The target is SH3 domain-binding glutamic acid-rich-like protein: MAGLRVYSTSVTGSREIKSQQSEVTRILDGKRIKYELVDISQDNALREEMRAKAGNPKAIPPQIFNGDHYCGDYELFVEAVERDTLQEFLKLS

The starting design is an 86-residue minibinder: SPEEEAKKRALELLKRADDIIAADDYREKDGDNMFEEILKEAKKNPYLIKALRELIENNVDDAESEDFKRFLRRLLKEVLELEKNQ

Backbone model:
């Protein structure tokens, strides 16, 4: 089974980031797509992991992965939803 | 364990501070009130002092708002003082 992970942060200082994270999880929940939510606020090693795997030292949540495959950030996720290509984006197809 | 409980409490407190400071109707007074509440609680619980320090250190440089960064920096300074006096 796919190992979908959504990296998020509970402590951000940004209403926009909180809203973006919620939108991602709400859409995945609504489509009944299973994922693991990883909260980087609790361990700096998780933040470093997210950034290394995304290939972007400035990456901020939400960041979506399937196993070791980087699917994308909020912008790419929303684009995939709008274009009806979410299965391809998440590497589920 | 008291360490695990303190970690959960620290996260809860910082999430509330984040919500207050991120609010559209944010007033500096509300942030100051939350700041004092956190310190009062930390003074009563050495495990909370450590948990707050670690959580703040993990997040201060990556906070997305200058108001929240400033809040965390102020709080870290006070928490380090409390930890030193134990």
């Amino acid at each position: 089974m796919a190992g979908l992970r959504v990296y998020s942060t509970s402590v951000t200082g940004s209403r926009e980031i909180k809203s973006q994270q919620s939108e991602v999880t709400r859409i995945l929940d609504g489509k009944r797509i299973k994922y693991e939510l990883v909260d980087i606020s609790q361990d700096n090693a998780l933040r470093e992991e997210m950034r290394a795997k995304a290939g972007n030292p400035k990456a901020i949540p939400p960041q979506i992965f399937n196993g070791d495959h980087y699917c994308g950030d909020y912008e790419l996720f929303v684009e995939a939803v709008e274009r009806d290509t979410l299965q391809e984006f998440l590497k589920l197809s | 364990s008291p360490e695990e409980e303190a970690k959960k409490r620290a996260l809860e407190l910082l999430k509330r501070a984040d919500d207050i400071i991120a609010a559209d109707d944010y007033r500096e007074k509300d942030g100051d009130n939350m700041f004092e509440e956190i310190l009062k609680e930390a003074k009563k619980n050495p495990y909370l002092i450590k948990a707050l320090r670690e959580l703040i250190e993990n997040n201060v440089d990556d906070a997305e708002s200058e108001d929240f960064k400033r809040f965390l920096r102020r709080l870290l300074k006070e928490v380090l003082e409390l930890e030193k006096n134990q």

The site centres on the target's S10–S14 loop, which presents V11, T12 and G13. The target's basic R15 and K18 follow in a helix, while S41, Q42, R47 and R51 form a neighbouring patch. The binder meets this surface with helices 1, 3 and 4 and adjoining loops. Every structure and outcome here comes from prediction, with no affinity measured.

## Trial 1: S65D

The binder's loop residue S65, which hydrogen-bonds to the backbone of target G13, becomes aspartate. The substitution is predicted to be tolerated, without a gain, so the starting design remains the current lead.

D65 holds G13 through a backbone-to-backbone hydrogen bond. Binder D18 and A22 gain contacts with target T12 and R15, respectively, but binder E64 lets go of target T12, S14 and I17. These shifts may cancel out.

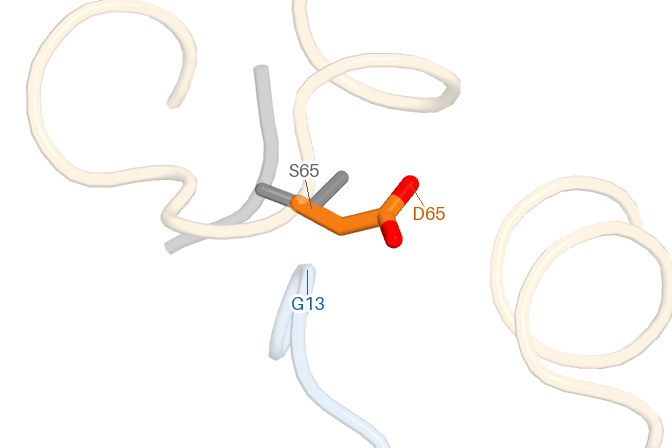
S65D beside target G13, with the old side chain in gray, the new one in orange and the target in blue. Here and below, any dashes link polar atoms that lie close in one sampled model; the text counts only contacts that most of the models share.

## Trial 2: D18N

In binder helix 1, D18 rests against target T12, hydrogen-bonds to the T12 and G13 backbone and forms a salt bridge with target K18. With asparagine here, the design is predicted to bind worse than the current lead.

Of those contacts, N18 keeps only the bond to G13. The side chains are nearly the same size, which points to chemistry: a carboxylate can pair with lysine and accept hydrogen bonds on both oxygens, whereas a neutral amide cannot.

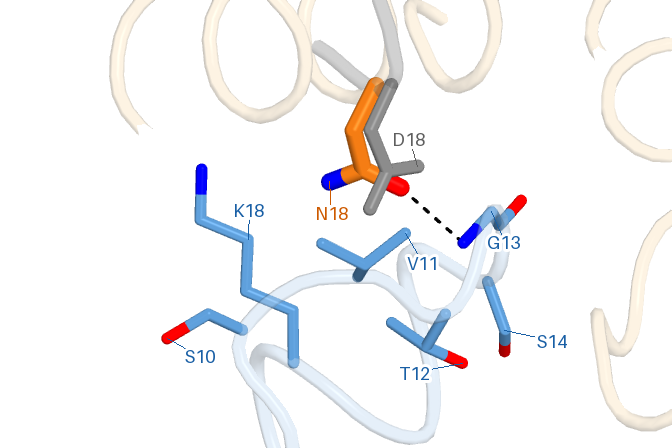
D18N with the target's S10–S14 loop and K18.

## Trial 3: D61E

D61E lengthens an acidic side chain in binder helix 3 that has no persistent contact with the target. Predicted binding is essentially unchanged, and the substitution is not kept.

E61 does not engage the target either, so the extra methylene probably has little to affect.

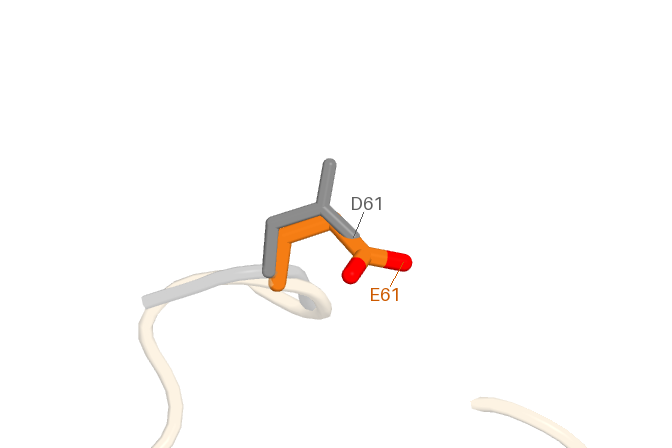
D61E, with no target residue near enough to show.

## Trial 4: K7R, D18N and D61E

This trial combines D18N with K7R in helix 1 and D61E in helix 3. Of the original binder residues, only D18 consistently touches the target, at T12, G13 and K18. The combination is predicted to impair binding.

R7 and E61 stay out of the interface. This time N18 keeps the bonds to the T12 and G13 backbone, but it again lacks the salt bridge and the packing against T12. Since D18N alone is a predicted loss and D61E alone is neutral, position 18 is the likeliest cause.

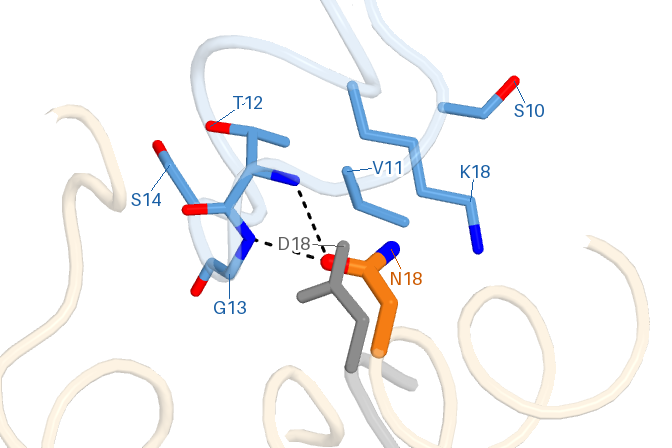
The D18N substitution of this trial, near target S10–S14 and K18.

## Trial 5: N59R

N59, in binder helix 3, sits against target V11 and S41 and hydrogen-bonds to target R47 and the S41 backbone. Arginine in its place gives a large predicted loss.

The complex cannot be modelled reliably, so there are no new contacts to read. Plausibly, arginine is too long for this space, and its charge may be unwelcome beside R47.

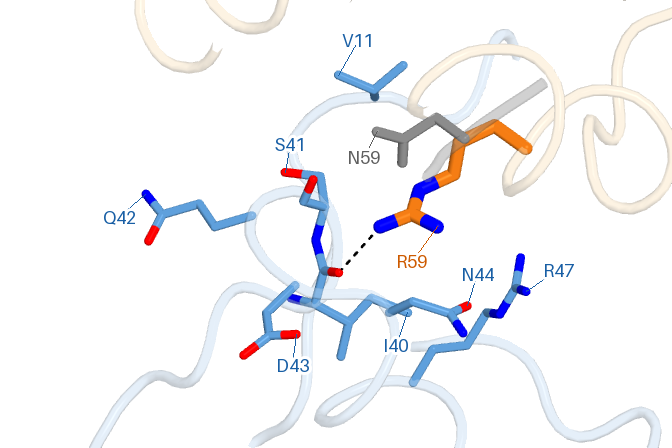
N59R among target V11, S41, R47 and their neighbours.

## Trial 6: D19E

Binder D19, in helix 1, forms a salt bridge with target K18. Changing it to glutamate is predicted to make little difference, and the current lead stands.

E19 only grazes K18. Binder A22 gains contact with target R15, while binder S65 loses its bond to target G13. The salt bridge from position 19 seems dispensable, perhaps because binder D18 also pairs with that lysine.

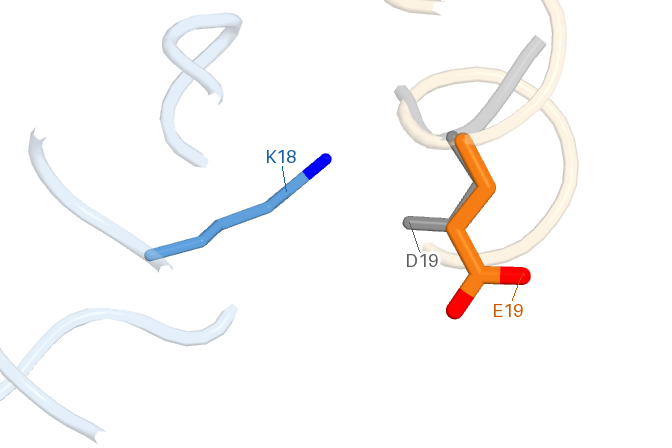
D19E next to target K18.

## Trial 7: L11Y

L11Y puts an aromatic ring in binder helix 1, where leucine leans on target Q42. It is predicted to be severely damaging.

Y11 still touches Q42, adds packing against target S10 and hydrogen-bonds to target S10 and D39. These extra contacts do not explain the result. The ring may be awkward to accommodate, or its hydroxyl costly to strip of water, but either way a busier interface need not be a better one.

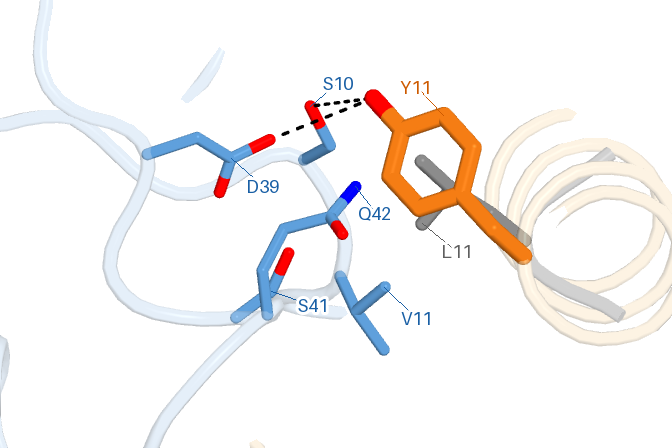
L11Y with target S10, V11, D39, S41 and Q42.

## Trial 8: N59M

Methionine now replaces binder N59, the residue that packs against target V11 and S41 and hydrogen-bonds to S41 and R47. This design is predicted to bind far worse than the current lead.

As with arginine, no dependable binding arrangement emerges. Methionine is uncharged, so repulsion from R47 cannot account for both results. Both side chains are long, which suggests limited room.

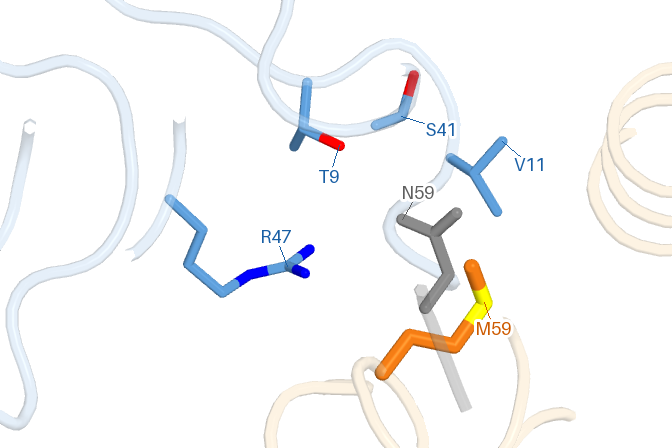
N59M facing target T9, V11, S41 and R47.

## Trial 9: L55V

L55, in binder helix 3, makes only glancing contact with target S41. Shortening it to valine is predicted to impair binding.

V55 is just as marginal at S41, while binder K7 and L11 pick up contacts with target Q42 and S41, respectively. The interface offers no clear explanation. Valine favours helices less than leucine does, so the cost may lie within the binder itself.

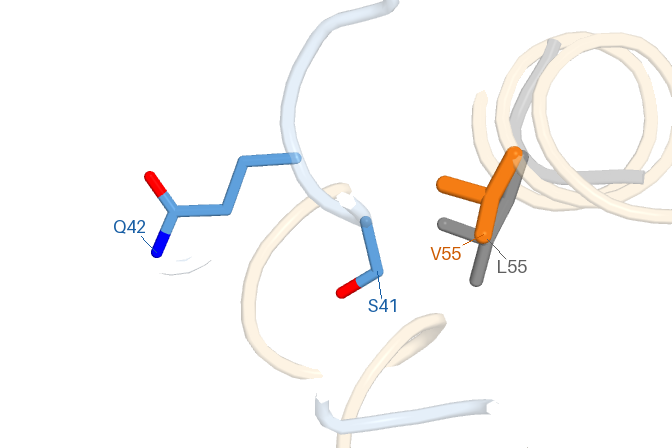
L55V near target S41 and Q42.

## Trial 10: A23S

A23S adds a hydroxyl to a binder loop residue that just brushes target R15. The predicted effect is neutral, and the current lead keeps its alanine.

S23 finds no lasting partner, and binder L11 slips away from target Q42. Neither change appears to matter much here.

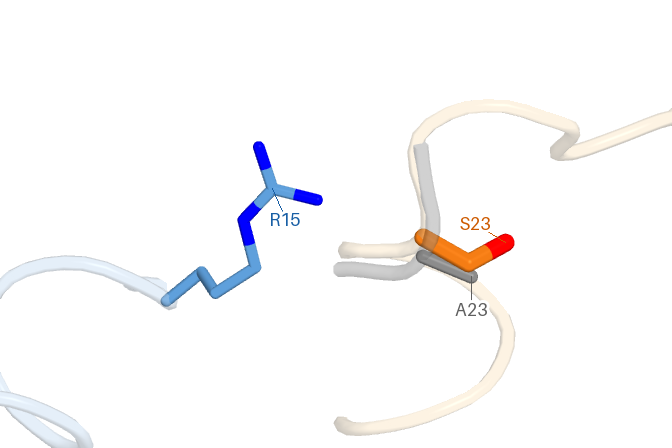
A23S alongside target R15.

## Trial 11: F68N

From binder helix 4, F68 lies across target V11, T12 and G13. Replacing it with asparagine brings a predicted loss.

N68 reaches only G13, although binder D18 gains packing against target V11, and binder D24 against target R15. A broad nonpolar ring probably covers the valine and the exposed loop backbone in a way a small amide cannot.

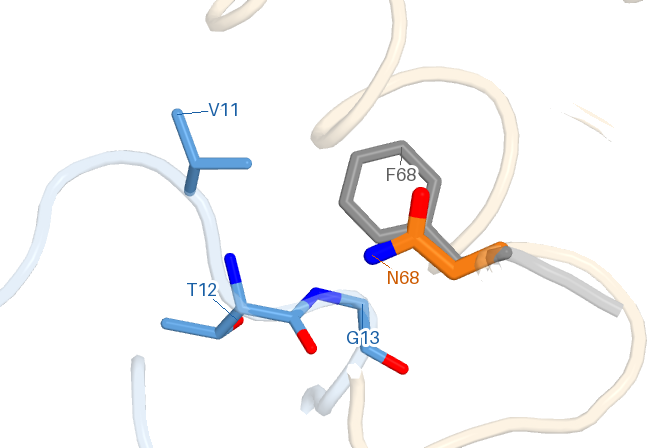
F68N against target V11, T12 and G13.

## Trial 12: K15L, D18E and D19G

All three substitutions fall in binder helix 1. K15 touches target S10, binder D18 engages target T12, G13 and K18, and binder D19 also pairs with K18. Together, the changes are predicted to be highly damaging.

L15 still touches S10, and E18 keeps the backbone bonds and salt bridge, though its packing moves from T12 to G13. G19 loses K18, while binder L11 and S65 lose their packing on target Q42 and bond to G13, respectively. The longer acid may displace the helix and glycine may loosen it, but the blame cannot be assigned to any one substitution.

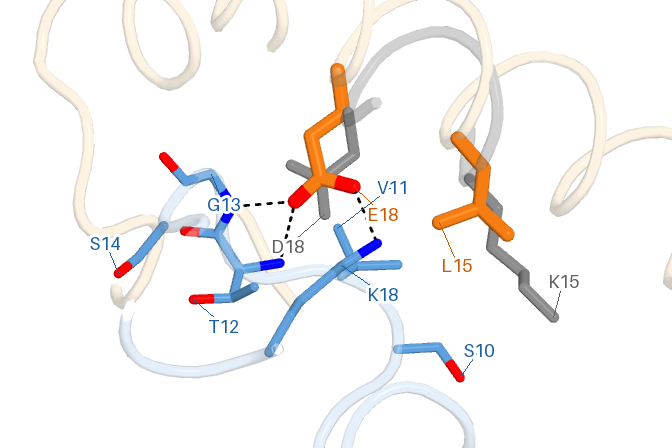
D18E and K15L with target S10–S14 and K18.

## Trial 13: K15I, L55V and E64P

Binder K15 contacts target S10, and binder L55 skims target S41. The binder's loop residue E64 lies against target S14 and I17 and shares a backbone hydrogen bond with target T12. With isoleucine, valine and proline at these positions, the design is predicted to bind much worse.

Its placement on the target is too uncertain to interpret. Proline lacks a backbone NH and restricts loop shape, so it could disrupt the pairing with T12. However, L55V is already a predicted loss alone, and K15I is not tested separately.

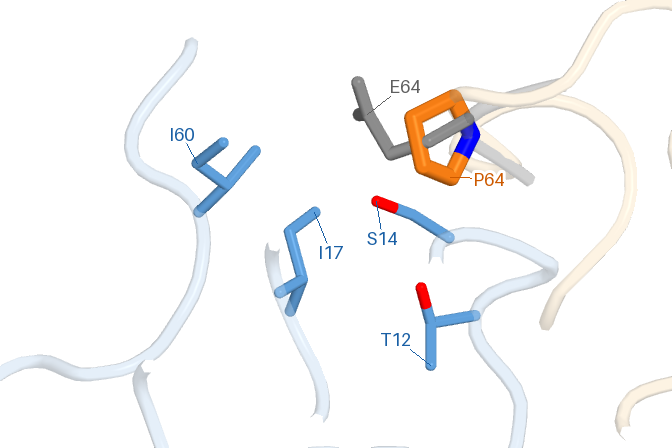
E64P with target T12, S14, I17 and I60.

## Trial 14: A22L, N59V and E64T

A22, in binder helix 1, scarcely reaches target R15 and K18. Binder N59 contacts target V11, S41 and R47, and binder E64 contacts target T12, S14 and I17. Changing them to leucine, valine and threonine is predicted to improve binding, and all three substitutions enter the current lead.

L22 spreads over target G13, S14 and R15, and its backbone hydrogen-bonds to R15. V59 keeps the packing against V11 and S41 without asparagine's hydrogen bonds. T64 pairs its backbone with that of G13 and hydrogen-bonds to S14.

Elsewhere, binder L14 and D18 close in on target V11, and D18 gains a bond to T12 but loses its salt bridge. Binder K15 leaves target S10, and binder S65 now bonds to G13 through its own backbone. Closer coverage of the target loop may explain the gain, though no substitution is isolated. Valine's fit at 59 is consistent with length being the problem for arginine and methionine.

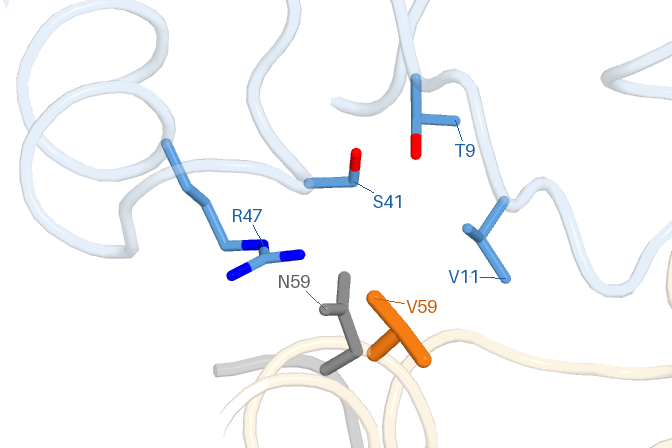
N59V with target T9, V11, S41 and R47.

## Trial 15: S65D

In the current lead, binder S65 makes a backbone-to-backbone hydrogen bond with target G13. Aspartate here is predicted to be advantageous, and S65D is carried forward.

D65 keeps the same bond, and binder D18 regains its salt bridge with target K18. That recovery may help, as may extra negative charge near target R15, although D65 forms no salt bridge itself. The same substitution is neutral in trial 1, perhaps because there it costs the contacts of binder E64, which has since been replaced.

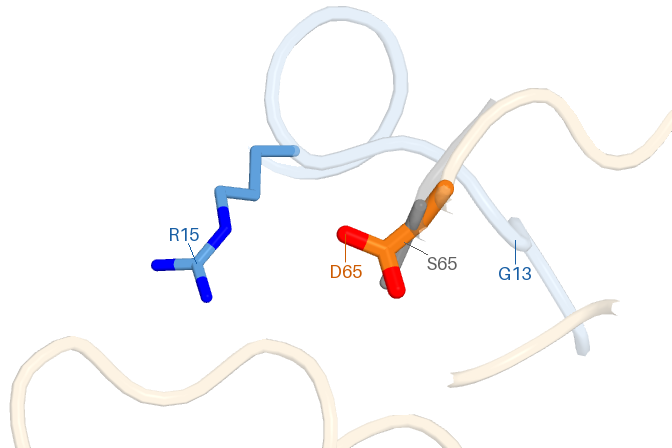
S65D near target G13 and R15.

## Trial 16: D18N

Binder D18 now packs against target V11 and T12, hydrogen-bonds to T12 and to the T12 and G13 backbone, and pairs with target K18. Asparagine is again predicted to impair binding, so the aspartate stays.

N18 retains the V11 contact and the bonds to the T12 side chain and G13 backbone. It loses the salt bridge, the T12 packing and the T12 backbone bond, and binder L14 parts from V11. A similar result in a different background strengthens the case for a carboxylate here.

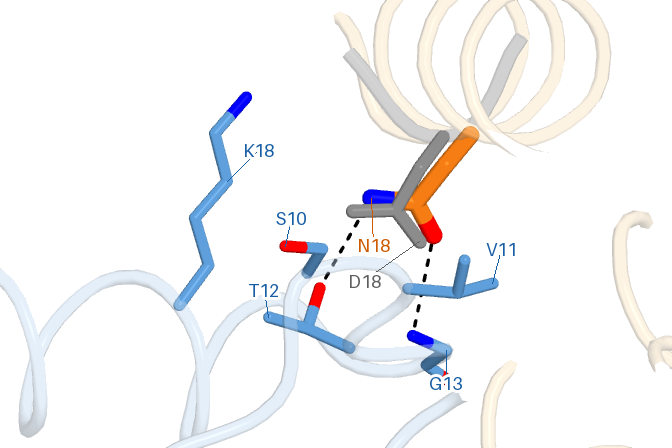
D18N beside target S10, V11, T12, G13 and K18.

## The final design

The best design overall carries A22L, N59V, E64T and S65D: SPEEEAKKRALELLKRADDIILADDYREKDGDNMFEEILKEAKKNPYLIKALRELIENVVDDATDEDFKRFLRRLLKEVLELEKNQ

It is predicted to bind better than the starting design, and its interface is modelled with confidence.

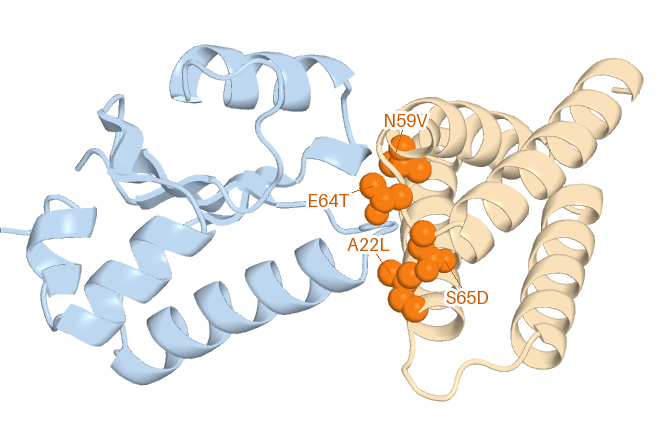
The final complex, with the target in pale blue, the binder in pale orange and the side chains that differ from the start as orange spheres.

## What this target wants

The predictions favour a binder that surrounds the target's V11–G13 stretch with hydrogen bonds and nonpolar cover. On the binder, that means aspartate at 18 to meet the loop backbone and target K18, a large hydrophobic residue such as phenylalanine at 68, and a loop at 64 and 65 whose backbone can pair with target G13. Leucine at 22, a compact valine at 59 and threonine at 64 are favoured as a set, and aspartate at 65 adds a predicted gain in their company.

Around this centre, binder acids meet target bases: D19 with K18, D24 with R15, and D62 with R47 and R51. The first pairing appears dispensable, and the other two acids are never varied. Conservative changes at binder positions 19, 23 and 61 are predicted to be tolerated.

The predictions argue against neutralising binder D18, long side chains at 59, a small polar residue at 68, and replacing the leucines at 11 and 55 with tyrosine and valine, respectively. Glutamate at 18, glycine at 19, proline at 64 and leucine or isoleucine at 15 also call for caution, though each appears only within a combination predicted to be damaging.